# Minibinder design against Superoxide dismutase [Cu-Zn]

Target, Superoxide dismutase [Cu-Zn]: MKTFPKIWFAVALSAAAALPMTAQTAAPKSVTVQFKTSDGKDAGTAVLKRKKGAVAVKVALKNLPPGEHAIHIHQNAKCDAPDFKTAGGHFNPSGKKHGIDSPDGHHNGDMPLNLIVGADGTVKTAFLAKDVTLDPSAPNSVFANGGTAFIIHEKADDMKTDPTGNAGGRIACGLITQQ

Starting binder: QRRRVDRYRYYQILWWAVDGDGPYSMEELRALLTDEEFDEVRIMVSDDDDDDDDEDEEERRRRRRRR

Here is the predicted structure of the unmutated complex.
């Protein structure tokens, strides 16, 4: 008369089937990056666009010192003023040395030019980032590990000296994250 | 390759090209730019959609003849 039922509830448990909410994040065609200076001013924007075999970067920046400045992608999506140190080193999943002109290859976050900031503190330019992607599943994705950050440096990149191209301190930062 | 527009003009060309804009035709850009600069402009103006079914190989060849 006293029997313990073994399997009574298998059918009643299917009512809470959760749909995956994260499947909507296919590789985006573009992302907008908002920059701030080390003293907290708005430094403008970059738009990253997916191209065949590259990411196109279109920058419209302001409130920067006139002159030449390095721009790199750094490994952590963190823009903690004033020194932006928590952004870490250059984004480098390929494990290479710094410098577009280096015979040892270059960081994925190395960019092919320096920014030329005019006397009014502005620059508008575009370039190709050929060693990164907007595909979230790729090891060289700008969205890897929760994202990356653009850093603008005090000085120009010499394009060859490991680990930073002698670019000096960090003067502006912009997060590169999905959504 | 060694001959190019000045650096400021080249950056402005890239700025326009990323959205398919600008006052220059591709034929004009080929005459103004080095081979390497022109190849970068070609990538900038390219579509990244490989599922674009309105382009076949024959149509691409016709477009290249105009460049």
């Amino acid at each position: 008369m006293k029997t313990f039922p073994k399997i009574w509830f298998a059918v009643a448990l299917s009512a809470a089937a959760a749909l995956p909410m994260t499947a909507q994040t296919a590789a985006p065609k573009s992302v907008t990056v908002q920059f701030k200076t080390s003293d907290g001013k708005d430094a403008g924007t970059a738009v990253l666009k997916r191209k065949k075999g590259a990411v196109a970067v279109k920058v419209a920046l302001k409130n920067l010192p006139p002159g030449e400045h390095a721009i790199h992608i750094h490994q952590n999506a963190k823009c903690d003023a004033p020194d932006f140190k928590t952004a870490g080193g250059h984004f480098n999943p390929s494990g290479k040395k710094h410098g577009i002109d280096s015979p040892d290859g270059h960081h994925n976050g190395d960019m092919p030019l320096n920014l030329i900031v005019g006397a009014d503190g502005t620059v508008k330019t575009a370039f190709l980032a050929k060693d990164v992607t907007l595909d979230p599943s790729a090891p060289n994705s700008v969205f890897a590990n929760g994202g990356t950050a653009f850093i603008i440096h005090e000085k120009a990149d010499d394009m060859k000296t490991d680990p930073t191209g002698n670019a000096g301190g960090r003067i502006a930062c912009g997060l590169i994250t999905q959504q | 390759q060694r001959r190019r527009v000045d650096r400021y003009r080249y950056y402005q060309i890239l700025w326009w090209a990323v959205d398919g804009d600008g006052p220059y035709s591709m034929e004009e850009l080929r005459a103004l730019l080095t081979d390497e600069e022109f190849d970068e402009v070609r990538i900038m103006v390219s579509d990244d959609d490989d599922d674009d079914d309105d382009e076949d190989e024959e149509e691409r060849r016709r477009r290249r003849r105009r460049r």

None of these binders has been made or tested, and all structures and binding effects are predictions.

1. The first round mutates the binder from D to E at position 19 and M to L at position 44. All told, the variant is predicted to bind much more strongly, and it becomes the incumbent. E19 keeps the salt bridge to target K58 but not the one to K49. L44 retains the backbone hydrogen bond to target K51 and the packing against A56 and L128, giving up A126 and F127. The pose shifts: binder Y11 gains a backbone hydrogen bond to target T125, binder V18 reaches target A126, and binder D48 loses its salt bridge to target R50. The first helix may now sit better on the target's strands, but neither mutation can be credited alone.

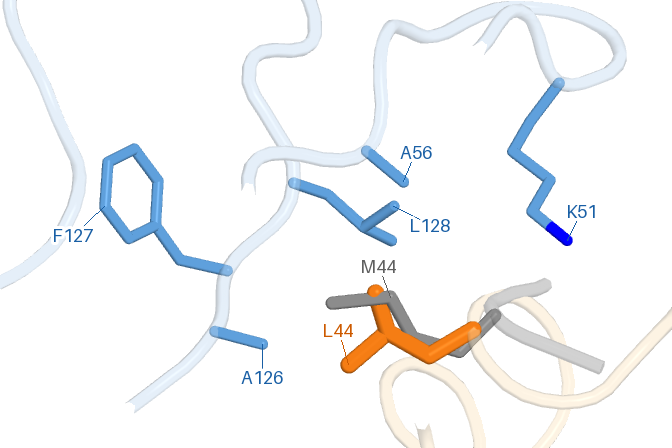
M to L at position 44, with the old side chain gray, the new one orange, and target K51, A56, A126, F127 and L128 blue. Only one of the repeated predictions is pictured each time, with dashes for its possible hydrogen bonds; a bond that most other predictions lack is treated as absent in the text.

2. The mutation is R to K at position 62, in the binder's fourth helix. Once it is made, the binder is expected to bind about as before, so the incumbent stays. Neither side chain makes lasting contact with the target, and the positive charge is conserved.

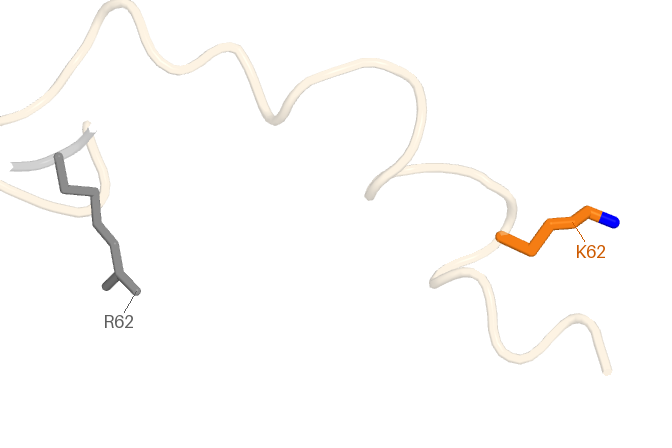
R to K at position 62, with the old binder overlaid on the new pose and no target residue near enough to draw.

3. A binder loop takes G to L at position 22. For this variant, predicted binding is better, and it becomes the incumbent. Neither residue settles against the target. Elsewhere, binder Y11 gains a hydrogen bond to the backbone of target N114 and packing against T125, while binder Y8 leaves target I116. Replacing a flexible glycine may adjust the neighbouring helix, although the contacts do not establish this.

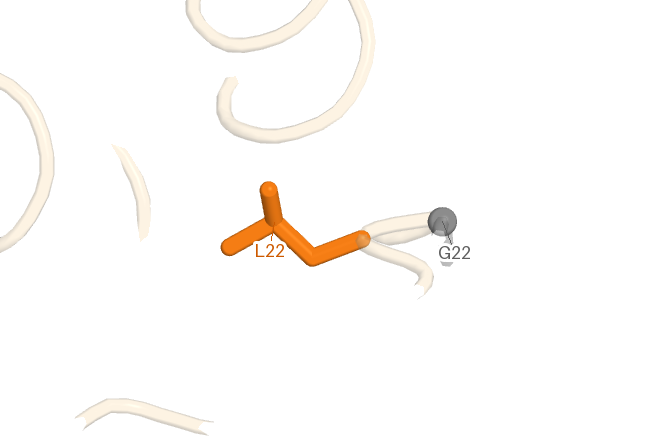
G to L at position 22, with the old binder overlaid on the new pose and no target residue in range.

4. This round pairs L to F at position 44 with D to L at position 48. Modelled in complex with the target, the variant is seemingly a much weaker binder and is dropped. F44 adds target A126 and F127 to leucine's contacts, while L48 loses aspartate's glancing touch on target R50 and K51. In the shifted pose, binder R7 loses a salt bridge to target E68, and binder Y11 trades its N114 hydrogen bond and I116 packing for contacts with target P112 and F127. The bulky ring may displace the binder, though its effect is not isolated.

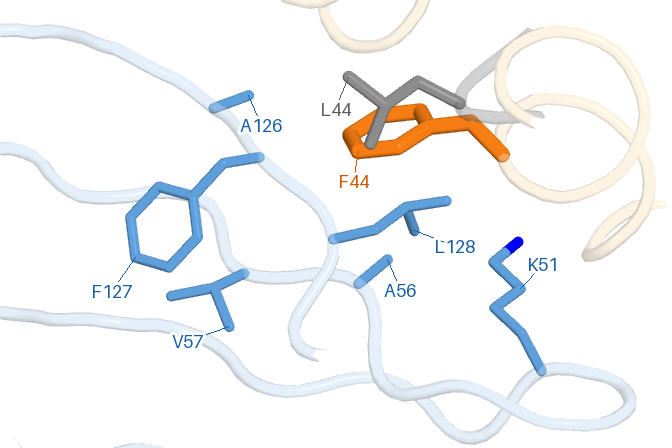
L to F at position 44, beside target K51, A56, V57, A126, F127 and L128.

5. The fourth helix takes D to T at position 56. All told, predicted binding is about the same, and the incumbent stands. Neither residue engages the target steadily, so this negative charge appears dispensable.

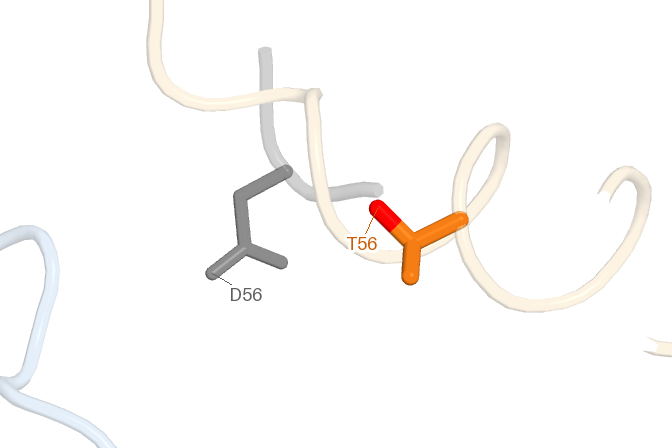
D to T at position 56, with the old binder superposed on the new pose and no target residue close enough to show.

6. The first helix takes Y to L at position 11 and L to F at position 14. Once both are in place, the binder is predicted to bind much more loosely, and neither is kept. Y11 lies against target L113, I116 and T125 and forms hydrogen bonds with N114 and T125, whereas L11 keeps only L113. F14 rests on target A126 as leucine does. Losing tyrosine's broad ring and hydroxyl is the likelier cause, but F14 may contribute.

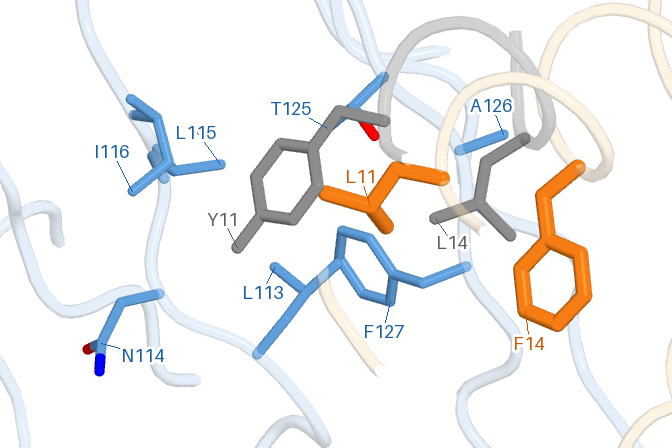
Y to L at position 11 and L to F at position 14, with target residues including L113, N114, I116, T125 and A126.

7. The mutations are W to E at position 15 and D to Y at position 56. For this variant, computed binding is far worse, so the incumbent stays. W15 covers target K58, K124 and T125, while E15 only grazes the last two. Position 56 remains off the interface. The pose shifts, separating binder Y11 from target T125 and binder L14 from target A126. The lysines' long hydrocarbon stems plausibly suit an aromatic ring here better than an opposing charge, though the mutations are not tried separately.

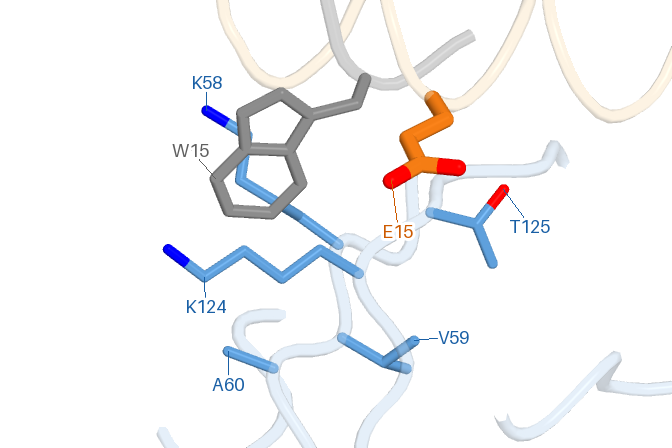
W to E at position 15, beside target K58, V59, A60, K124 and T125.

8. This round tries D to E at position 49, in the fourth helix. Modelled with the target, the variant seems no different as a binder and is not carried forward. D49 only brushes target K52, and the longer glutamate finds no stable partner.

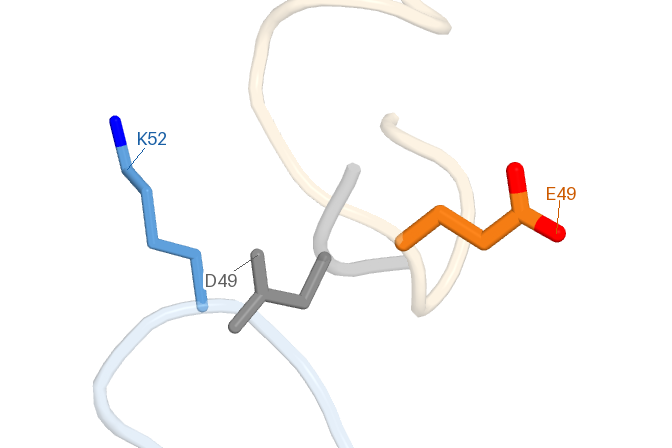
D to E at position 49, shown with target K52.

9. The same helix takes D to E at position 54. All told, the variant is predicted to bind much as the incumbent does and is set aside. The charge is unchanged, and neither side chain holds a contact with the target.

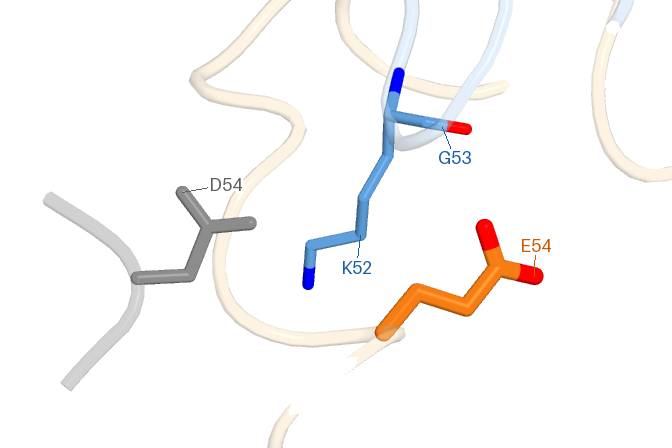
D to E at position 54, with target K52 and G53 and the old binder overlaid on the new pose.

10. The third helix takes L to I at position 44. Once this mutation is made, the binder is expected to bind far more loosely, so leucine stays. I44 keeps the backbone hydrogen bond to target K51 and the packing against L128, but loses A56. Binder Y11 also loses its hydrogen bonds to target N114 and T125 and its packing against T125. The two side chains are isomers, which points to shape: branching next to the backbone may spoil the fit and disturb the first helix's contacts.

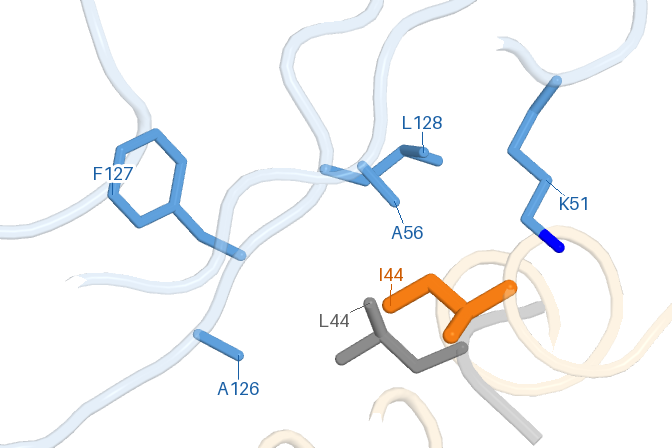
L to I at position 44, beside target K51, A56, A126, F127 and L128.

11. This round combines D to N at position 48 with R to K at position 60. For this variant, predicted binding is essentially unchanged, and the incumbent remains. In the binder's loop, N48 forms a hydrogen bond to the backbone of target R50, which D48 only skims. Position 60 has no lasting contact either way. The new bond may do little more than replace one to water.

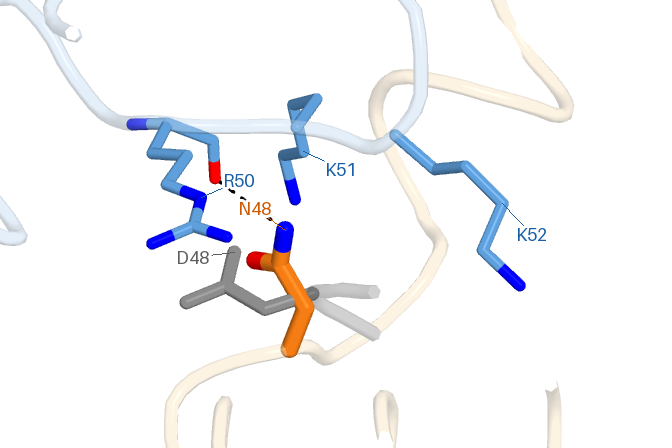
D to N at position 48, beside target R50, K51 and K52.

12. The mutations are L to I at position 14 and L to Q at position 44. In the modelled complex, the variant appears to be a far weaker binder, and it is discarded. The pose is different, with position 14 moving from target A126 to L128. Q44 lies against target K51 but loses the backbone hydrogen bond and the packing against A56 and L128. A polar amide probably suits that nonpolar patch poorly, though I14 may share the responsibility.

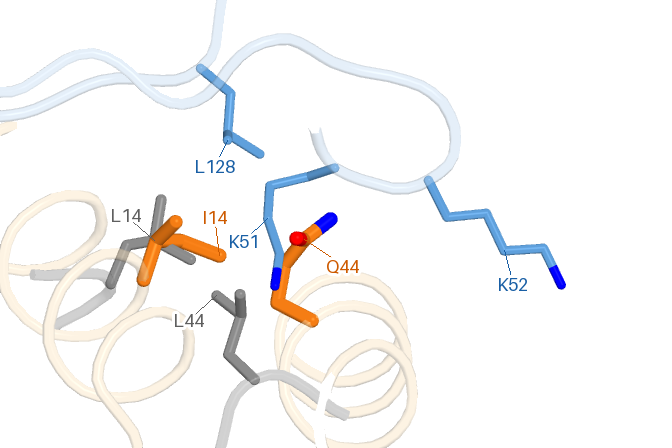
L to Q at position 44 and L to I at position 14, with target K51, K52 and L128 and the old binder overlaid on the new pose.

13. This round pairs L to P at position 14 with D to T at position 56. All told, the variant is predicted to bind more weakly and is not kept. P14 still meets target A126, and position 56 stays out of steady contact, so the contacts do not explain the loss. Since T56 alone makes little difference in round 5, proline is the likely cause, perhaps because it lacks the backbone NH that a helix needs.

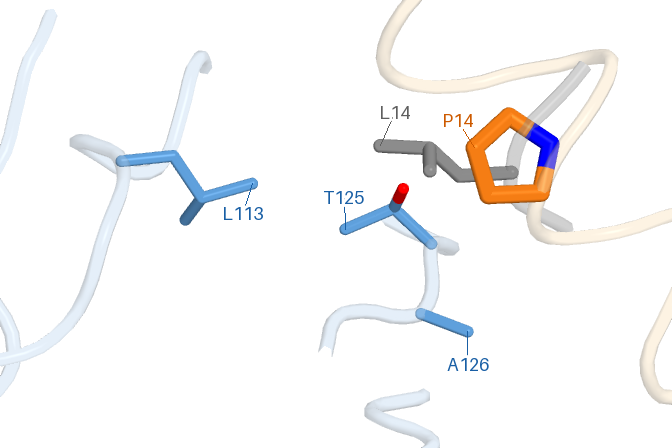
L to P at position 14, beside target L113, T125 and A126.

14. The third helix takes E to T at position 40. Once it is in place, the binder is predicted to bind more tightly, and this variant becomes the incumbent. E40 both rests against target L128 and hydrogen-bonds to its backbone, while T40 keeps only the packing. A short, uncharged side chain may cost less to place beside that leucine, but no new contact at this position accounts for the gain.

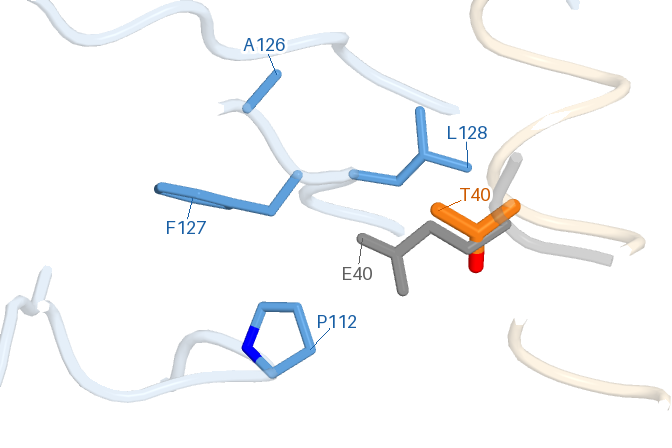
E to T at position 40, beside target P112, A126, F127 and L128.

15. The first helix takes L to M at position 14. Modelled with the target, the variant is seemingly about as good a binder, so the incumbent stays. M14 sits on target A126 as leucine does, and binder L44 now reaches A126 too. A flexible nonpolar chain appears able to stand in for leucine here.

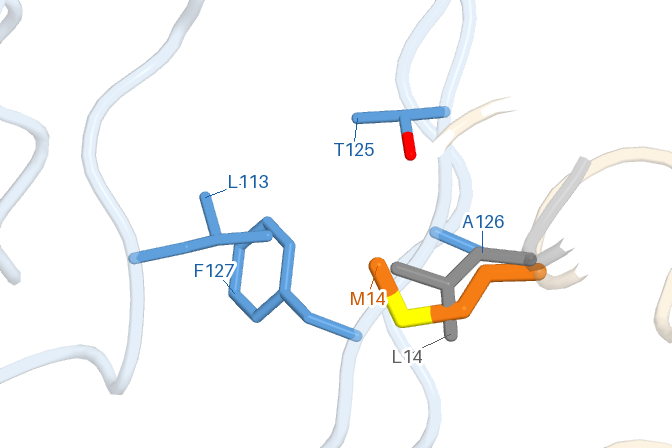
L to M at position 14, beside target L113, T125, A126 and F127.

The best design overall is the incumbent from round 14, which has a confidently modelled interface and is predicted to bind far better than the start. It carries D to E at position 19, G to L at position 22, E to T at position 40 and M to L at position 44.

Final binder: QRRRVDRYRYYQILWWAVEGDLPYSMEELRALLTDEEFDTVRILVSDDDDDDDDEDEEERRRRRRRR

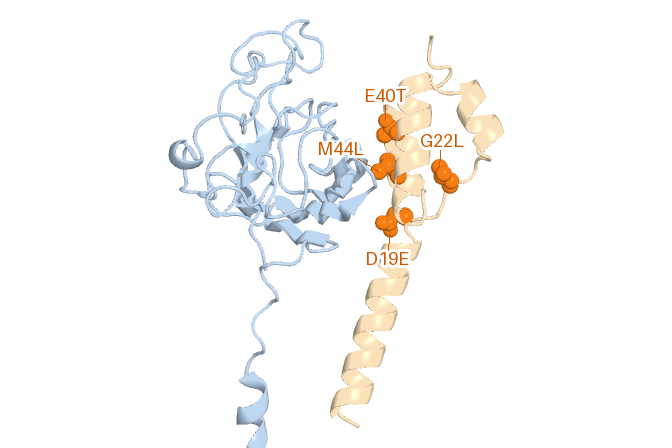
The whole final complex, with the target pale blue, the binder pale orange and the side chains that differ from the start as orange spheres.

Against this target, the predictions favor nonpolar packing across the strands, supported by backbone hydrogen bonds and salt bridges. On the binder's first helix, they favor aromatic residues: Y11 against target L113, N114, I116 and T125, and W15 against target K58, A60, K124 and T125. Leucine or methionine at position 14 joins binder V18 on target A126. Binder R7 and E19 pair with the opposite charges of target E68 and K58.

On the third helix, the predictions favor leucine at position 44, fitting target A56 and L128, and threonine over glutamate at position 40. Binder I43 lies against target K51 and L128, and binder L44 and S46 make backbone hydrogen bonds to K51. Away from direct contact, leucine is preferred to glycine at position 22.

The predictions disfavor isoleucine at position 44 and probably proline at position 14. On evidence from paired mutations only, they also argue against phenylalanine or glutamine at position 44 and against removing the rings at positions 11 and 15. Mild substitutions in the fourth helix bring no predicted benefit.